# A nanobody against an ArsR-type helix-turn-helix protein

The nanobody covers a largely helical surface of its target, an HTH arsR-type domain-containing protein, along with neighboring loops and the C-terminal tail. This surface mixes aromatic and aliphatic side chains with polar and charged ones.

Target sequence: MTQLDTNLVNEAAKIYKVLSNSRRISILFFLRNASKEVDVSTIATTLDLAQPVVSKQLGILEKYNLVKHHKHGTHVFYFLNDPDVLSMIDAMIEHVEHTAKEHPTNLY

Starting nanobody (VHH): ELQLVESGGGLVQAGGSLTVSCAASGRTEAIYAMGWSRQAPGKERELVAGIRGRGHTKYADTVKGRFTISRDNAKNTLYLQMNSLKPEDTAMYYCAAEVWVGVTTLATYWGQGTQVTVSG

Predicted structure:
Amino acid sequence: MTQLDTNLVNEAAKIYKVLSNSRRISILFFLRNASKEVDVSTIATTLDLAQPVVSKQLGILEKYNLVKHHKHGTHVFYFLNDPDVLSMIDAMIEHVEHTAKEHPTNLY
Amino acid sequence: ELQLVESGGGLVQAGGSLTVSCAASGRTEAIYAMGWSRQAPGKERELVAGIRGRGHTKYADTVKGRFTISRDNAKNTLYLQMNSLKPEDTAMYYCAAEVWVGVTTLATYWGQGTQVTVSG
Repeated sequence: MTQLDTNLVNEAAKIYKVLSNSRRISILFFLRNASKEVDVSTIATTLDLAQPVVSKQLGILEKYNLVKHHKHGTHVFYFLNDPDVLSMIDAMIEHVEHTAKEHPTNLY
Repeated sequence: ELQLVESGGGLVQAGGSLTVSCAASGRTEAIYAMGWSRQAPGKERELVAGIRGRGHTKYADTVKGRFTISRDNAKNTLYLQMNSLKPEDTAMYYCAAEVWVGVTTLATYWGQGTQVTVSG
């Protein structure tokens, strides 16, 4: 009899709870679409959020290794770099687009 | 504020090729998707091609196999390579971008258009 690692299942469930939030999903989609790493102020302006709100969401995402950051001078920049995270985000976007009856944009 | 400027339109003979370009400036980091639409006189604007993310593309059936959309992220420039052009491809070609303006909200920005005329 092979027993599943209950720690693995519980950690996966925590990640999906983190992803069950429109602000965090939109930050991930935005970063996935970006060609370069993005500073906190740009994320905040783009999504029309206060910077402290964005910093909190990014901290949560980073705790679960969904994003990473670099510092350059006084600016903190965030990016996606884990191939598994990229694949998961791409699959989620693809699934939602395939099941949408009316696309929210006219470019697809 | 995002701005889109098309260029490269012109007159071309049927069977010929043409590339149109769209330079994006301003809030380019906020772009979710870009694309080309066209409008011939007396007709509704129609989607020609779209691109999202890192090269996920879609095309109208009327242009598949003849047109190629691409994006140069370093230059923030969108391209449409049009091959095997037909008189029915004659239209004003508009660059469009869908841009985040809120957590779940996109706004569409349009360029001024560039005229493509296919004679023959």

All structures here are predicted, and every outcome is computed from them rather than measured. Residues are numbered sequentially along each chain, without an antibody numbering scheme. Every replacement is in the binder, and each variant is compared with its parent, the best design up to that point.

## R27H+E29H

R27H+E29H is predicted to destabilize the complex. In the parent's CDR1, R27 grazes target T45 and T46, while E29 rests against target T42. The variant cannot be placed reliably, so its contacts are unknown. Two charged side chains become mostly neutral rings at once, and this comparison cannot divide the cost between them.

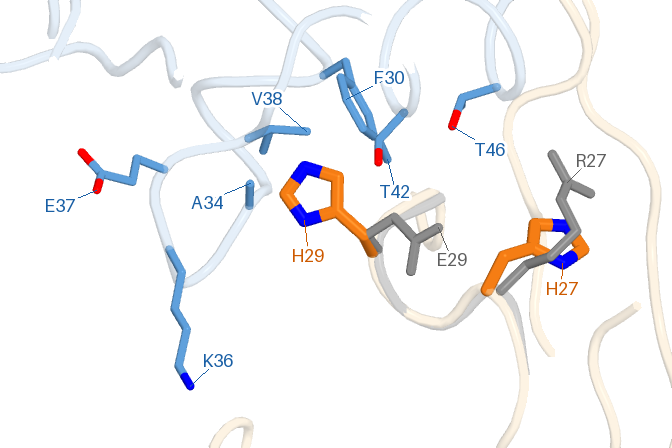
R27H+E29H overlaid on the parent's pose near target F30, T42 and T46, with old side chains gray, new ones orange and target residues blue. Throughout, dashed lines are the polar contacts of just the one model drawn; a bond that most other predictions lack is treated as absent in the text.

## R27E

The prediction for R27E is a less stable complex. Binder R27 has only marginal contact with target T45 and T46, and the glutamate variant has no dependable binding geometry. Reversing the charge may disturb CDR1 or its electrostatic surroundings, but such light contacts do not explain the loss.

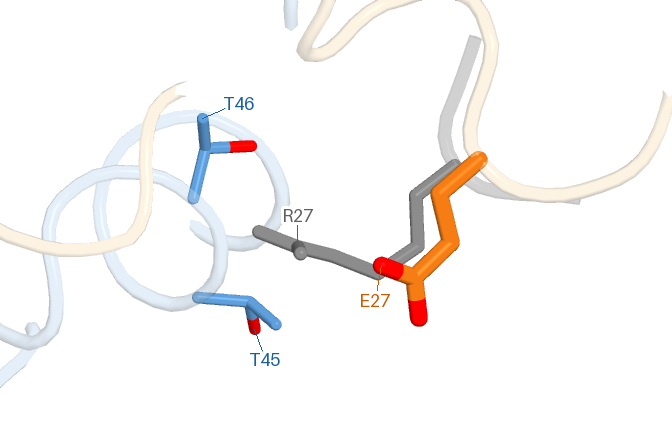
R27E beside target T45 and T46.

## I51L

I51L leaves predicted stability about the same. Either isomer at this CDR2 position just brushes target Y108, which suggests that the branching matters little to the interface. Elsewhere, binder E98 loses its hydrogen bond to the backbone of target L107 without evident cost. The parent keeps I51.

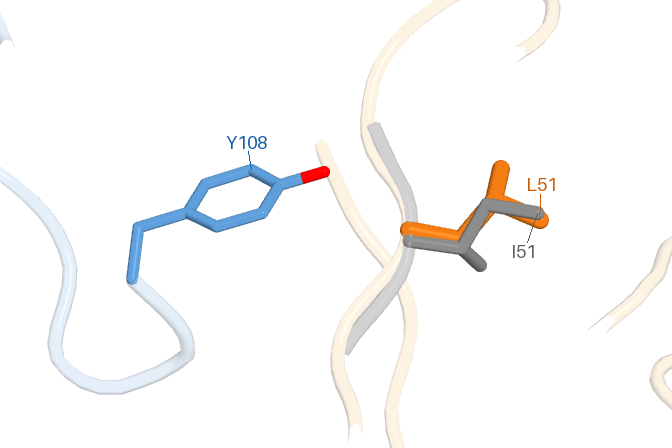
I51L with target Y108.

## A96I

A96I makes no appreciable difference to the modelled stability. At the base of CDR3, alanine scarcely reaches target L107, whereas isoleucine sits against it. The backbone of binder G50 also gains a hydrogen bond to target Y108. These additions bring no net benefit, and A96 stays.

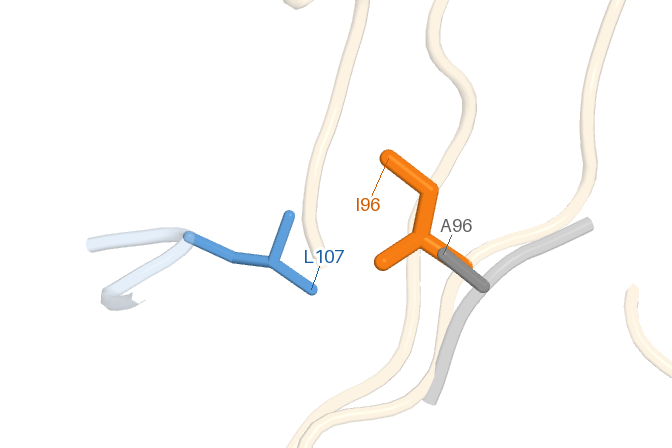
A96I next to target L107.

## Y32T

Y32T is expected to destabilize the complex. The parent's tyrosine extends from CDR1 to form a hydrogen bond with target E97, while the variant's placement is uncertain. Threonine also carries a hydroxyl, but probably holds it too close to the backbone to span the same distance.

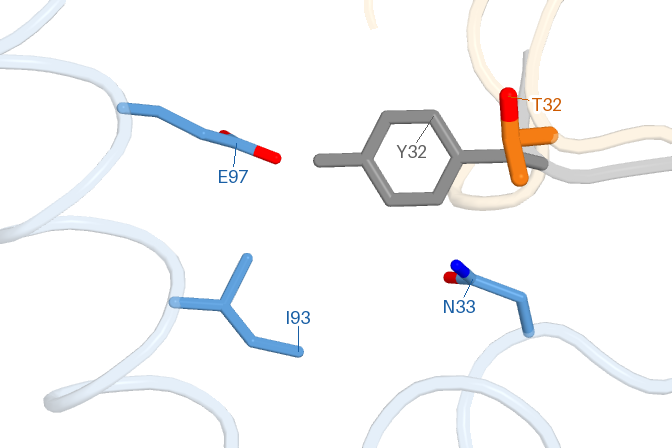
Y32T among target N33, I93 and E97.

## I51M

With I51M, the computed stability is essentially unchanged. The faint contact of isoleucine with target Y108 gives way to no persistent contact, and binder H56 loses a backbone hydrogen bond to that tyrosine. Together with I51L, this suggests that the position tolerates hydrophobic residues of similar size. The parent is retained.

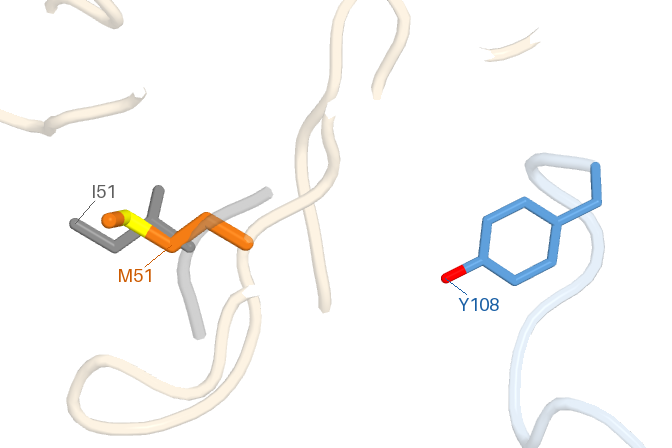
I51M alongside target Y108.

## Y32K

Y32K is predicted to destabilize the complex severely. Lysine might seem a natural partner for target E97, which accepts the tyrosine's hydrogen bond, yet the variant yields no trustworthy pose. Since threonine also fares poorly, the position probably depends on the ring's shape and the placement of its hydroxyl, which a complementary charge does not reproduce.

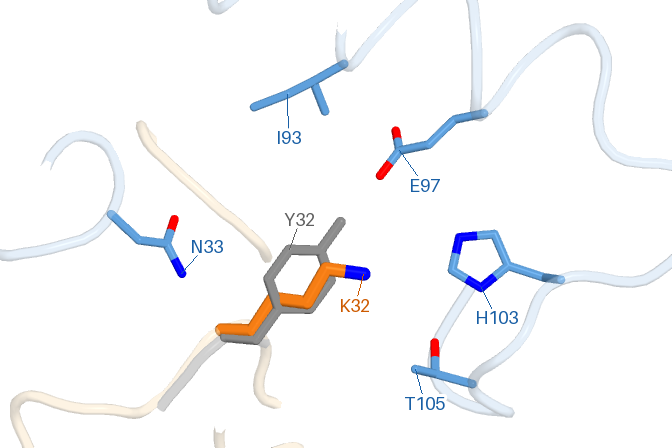
Y32K overlaid on the parent's pose, with target N33, I93, E97, H103 and T105.

## V103Y

V103Y is predicted to stabilize the complex. In CDR3, valine lies against target S22, R23 and L49, while its backbone forms hydrogen bonds with target S26 and the backbone of target L47. Tyrosine preserves all of this and extends the packing to target S26 and L47. The larger ring plausibly covers a surface that valine leaves partly open, outweighing the lost packing between binder R52 and target E97. This variant becomes the parent.

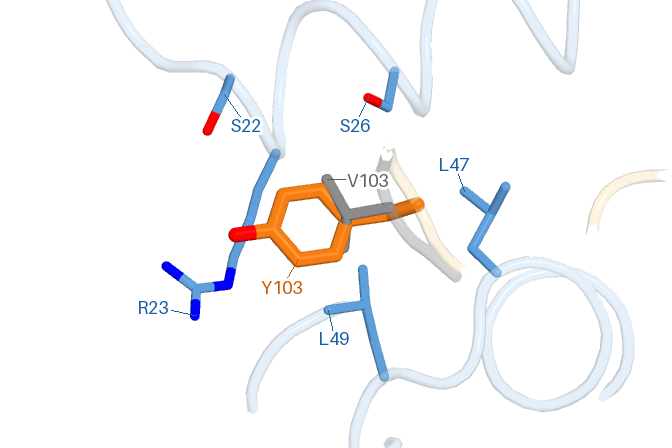
V103Y with target S22, R23, S26, L47 and L49.

## V101N

A large destabilization is predicted for V101N. This CDR3 valine only skims target T46 and D48, and the asparagine variant cannot be positioned with confidence. Direct contacts do not account for so large an effect. One possibility is that a hydrophobic, beta-branched residue helps shape the loop that presents binder W100 and Y103.

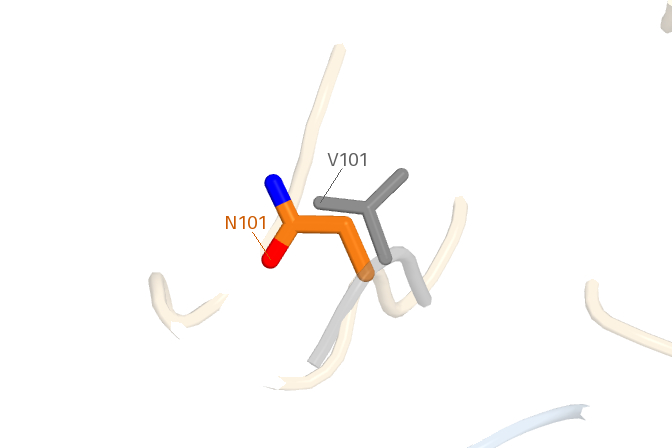
V101N overlaid on the parent's pose, with no target residue near enough to draw.

## Y103I

Y103I destabilizes the modelled complex. Isoleucine keeps the backbone hydrogen bonds and still meets target R23, S26 and L49, but gives up packing against target S22 and L47. Farther away, binder Y32 and G53 lose contacts with target N33, as does binder N73 with target S35. Both valine and isoleucine rank below tyrosine, suggesting that a broad ring suits this patch better than a compact branched chain.

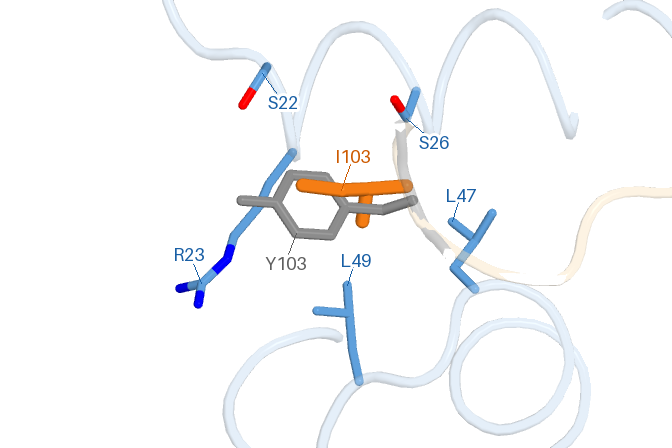
Y103I amid target S22, R23, S26, L47 and L49.

## A30W

A30W is expected to make the complex much less stable. In this parent, the CDR1 alanine only grazes target T46. Tryptophan lies against target T45 and T46 and forms a hydrogen bond with the latter, but neighboring binder E29 loses its packing against target T42. The bulky ring may make its own contacts at the expense of the loop's overall fit.

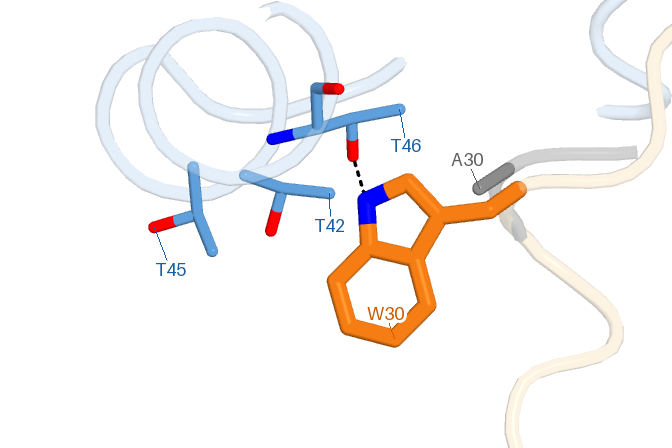
A30W near target T42, T45 and T46.

## T104I

T104I is predicted to be roughly neutral. Threonine at this CDR3 position lightly contacts target S26, and isoleucine is similarly tentative against target S22 and S26. Binder E29 again loses its packing against target T42, so that loss alone is unlikely to explain the A30W result. T104 remains in the parent.

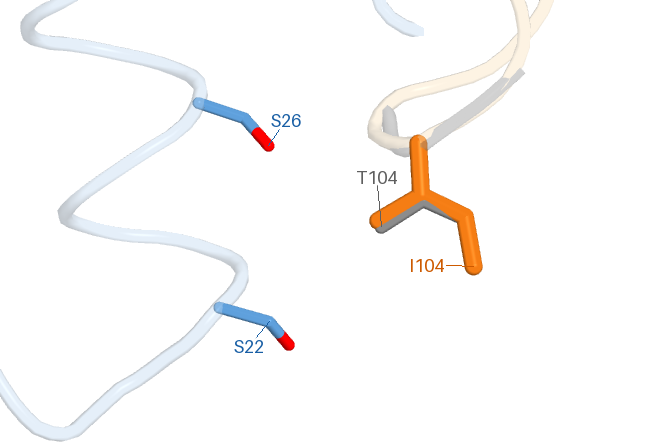
T104I beside target S22 and S26.

## A33F

For A33F, the prediction is a more stable complex. The CDR1 alanine brushes target L107 and Y108, whereas phenylalanine has no consistent target contact, so the benefit appears indirect. In CDR2, R52 trades its salt bridge with target E97 for one with target D90, and binder K58 pairs with E97 instead. Binder R52 and H56 also stop packing against target Y108. The ring may shift the loops toward a better arrangement of charges. F33 is carried forward with Y103.

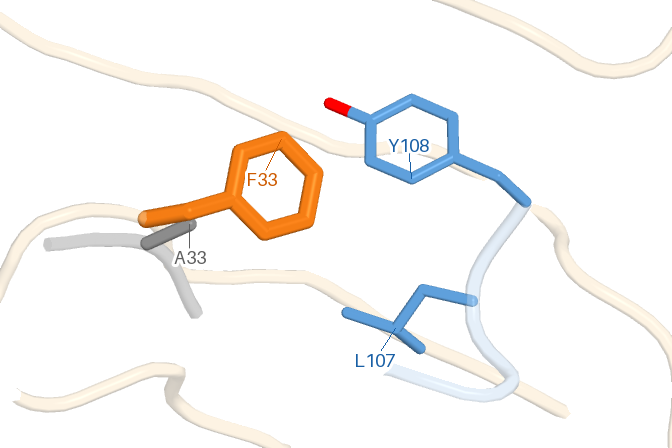
A33F with target L107 and Y108.

## F33V+L106V

Together, F33V+L106V destabilize the predicted complex. Unlike phenylalanine, V33 nestles against target L107 and Y108, while CDR3 position 106 has no lasting target contact with either side chain. Binder H56 regains contacts with target Y108, but binder R52 returns to target E97, losing its salt bridges to target D90 and E94 and its hydrogen bond to target N33. Those polar losses may outweigh the new packing, though neither replacement is tested alone.

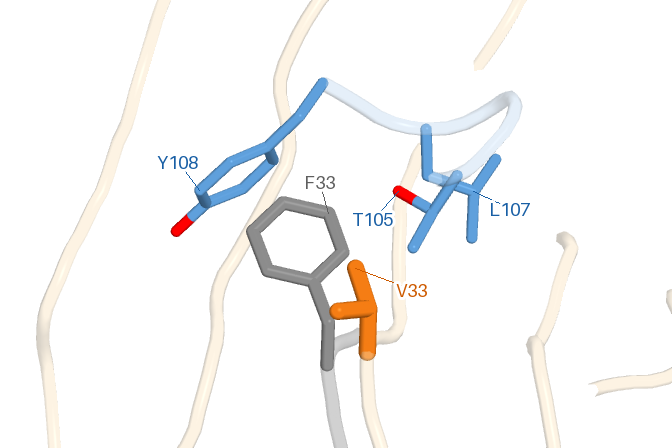
F33V near target T105, L107 and Y108.

## T108I

Predicted stability holds about level with T108I. The CDR3 threonine just reaches target P104, whereas isoleucine settles against target T105. Meanwhile, binder H56 loses packing against target E94. The gain and loss may offset each other, and the replacement is not kept.

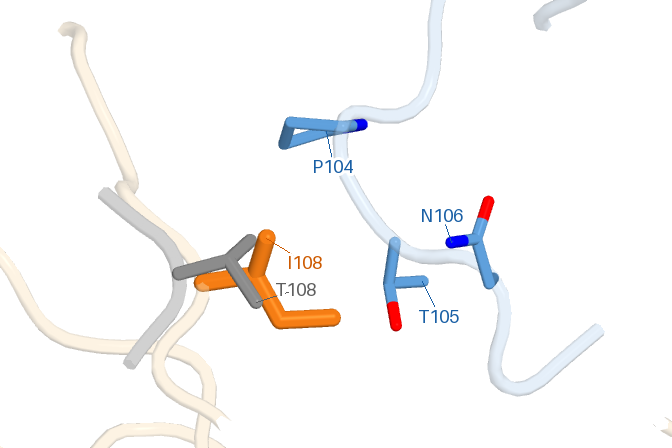
Binder T108I with target P104, T105 and N106.

## K58Y+W100M

K58Y+W100M is predicted to destabilize the complex strongly. In CDR2, K58 forms a salt bridge with target E97 and leans on target Y108, and tyrosine maintains neither contact. In CDR3, W100 spans target F29, F30, T46 and L47. Methionine keeps target F30 and L47 and reaches S26, but leaves F29 and T46. Binder R52 also loses its bonds to target N33 and D90. With a charge pair and an aromatic contact removed together, this variant alone cannot assign the cause.

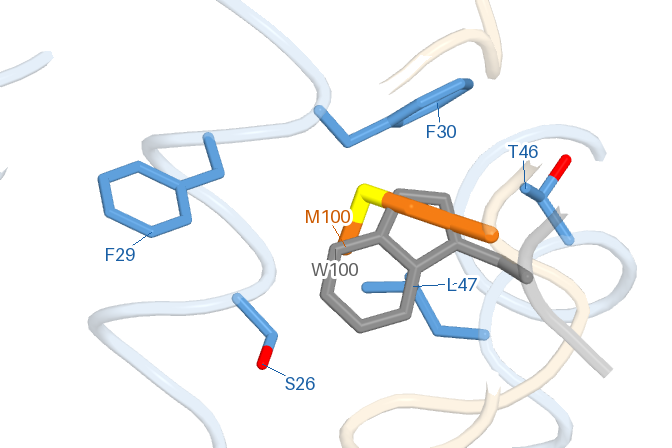
W100M among target S26, F29, F30, T46 and L47.

## E29Q+G53S

The complex is expected to lose stability with E29Q+G53S. Binder E29 rests on target T42, while glutamine makes only glancing contacts with target F30, T42 and T46. In CDR2, glycine lies at the edge of target R32 and N33, and serine presses against N33 and forms a hydrogen bond to its backbone. Binder R54 also comes close to the like charge of target R32. Repulsion or looser CDR1 packing could be responsible, but the two replacements are not separated.

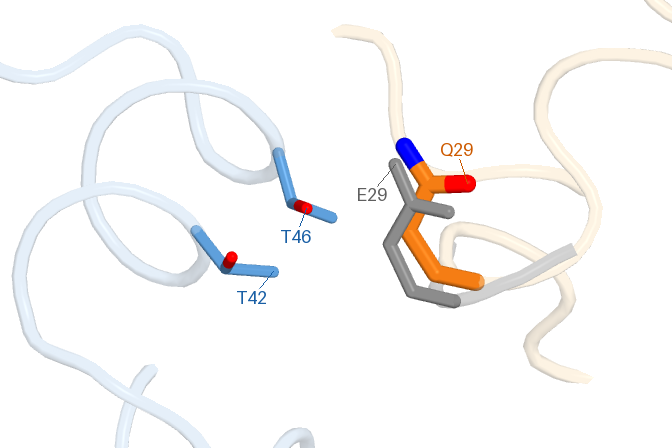
E29Q beside target T42 and T46.

## W100M

On its own, W100M sharply destabilizes the modelled complex. Methionine again contacts target S26, F30 and L47, giving up the indole's contacts with target F29 and T46. Binder Y32 loses packing against target N33, and binder R52 loses its bonds to target N33 and E94. A thin, flexible chain probably cannot cover this largely hydrophobic patch as a flat ring system does. W100M thus suffices for a large predicted loss, while the separate effect of K58Y remains unknown.

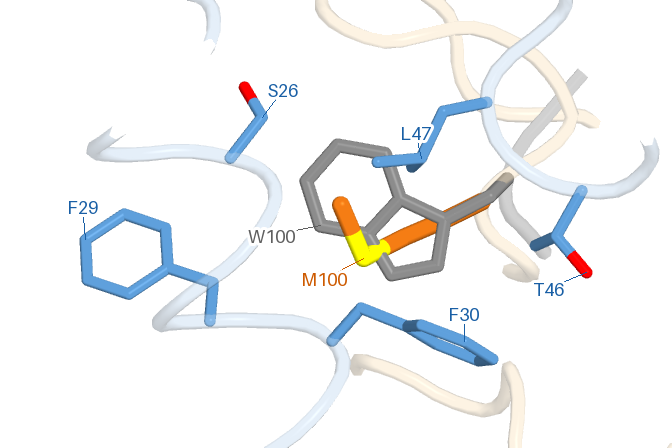
W100M with target S26, F29, F30, T46 and L47.

## F33A+E98R

F33A+E98R is predicted to stabilize the complex. In the parent's CDR3, E98 only skirts target H103, P104 and T105. Arginine forms a salt bridge with target E97 and a hydrogen bond to the backbone of target Y108. The restored A33 lightly meets that tyrosine, where phenylalanine had no regular contact. Binder R52 and H56 regain packing against target Y108, and H56 adds a hydrogen bond to it, while binder K58 gives up its salt bridge to target E97.

A long, positive side chain plausibly suits the space between the acidic helix and the tail, and alanine may leave room for it. E98R is not tested alone, so the credit belongs to the pair, and both are kept.

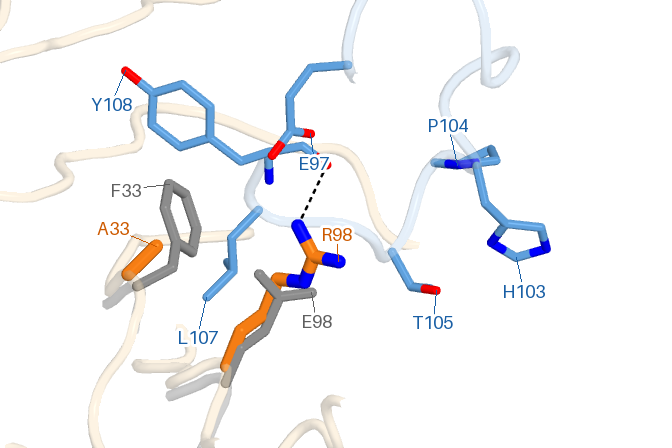
F33A+E98R with target E97, H103, P104, T105, L107 and Y108.

## The E98R+V103Y design

The best design of the series differs from the start by E98R+V103Y, since position 33 has returned to alanine. It is predicted to form a far more stable complex than the starting nanobody, and its interface is modelled with confidence.

Final sequence: ELQLVESGGGLVQAGGSLTVSCAASGRTEAIYAMGWSRQAPGKERELVAGIRGRGHTKYADTVKGRFTISRDNAKNTLYLQMNSLKPEDTAMYYCAARVWVGYTTLATYWGQGTQVTVSG

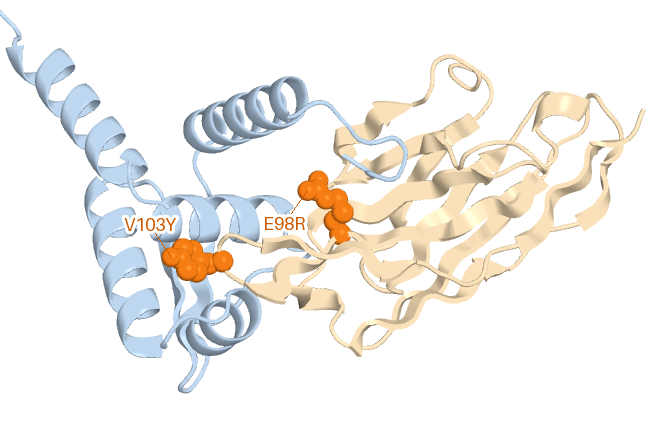
The whole final complex, with the target pale blue, the binder pale orange and the side chains changed by E98R+V103Y as orange spheres.

## What this target wants from a binder

The predictions favor large aromatic side chains in CDR3. Binder W100 covers target F29, F30, T46 and L47, while binder Y103 covers target S22, R23, S26, L47 and L49 and anchors the loop through backbone hydrogen bonds. Between them, valine is much preferred to asparagine at binder position 101, despite having little direct contact.

Along the target's acidic helix, the models favor positive charges and hydrogen-bond donors with enough reach. Binder R52 pairs with target D90, binder H56 with target E94, and binder Y32 and R98 with target E97, although R98 is supported only in combination with A33. The target's tail is held by binder L47 against L107, binder R52, H56 and K58 around Y108, and binder W110 against T105.

The predictions argue against the smaller or nonaromatic residues tried at binder positions 32, 100 and 103, against tryptophan at 30, and against charge reversal at 27. The hydrophobic replacements tried at 51, 96, 104 and 108 change little. Extra contacts at a single residue are an unreliable guide to predicted stability, so each replacement is best judged by what happens across the whole interface.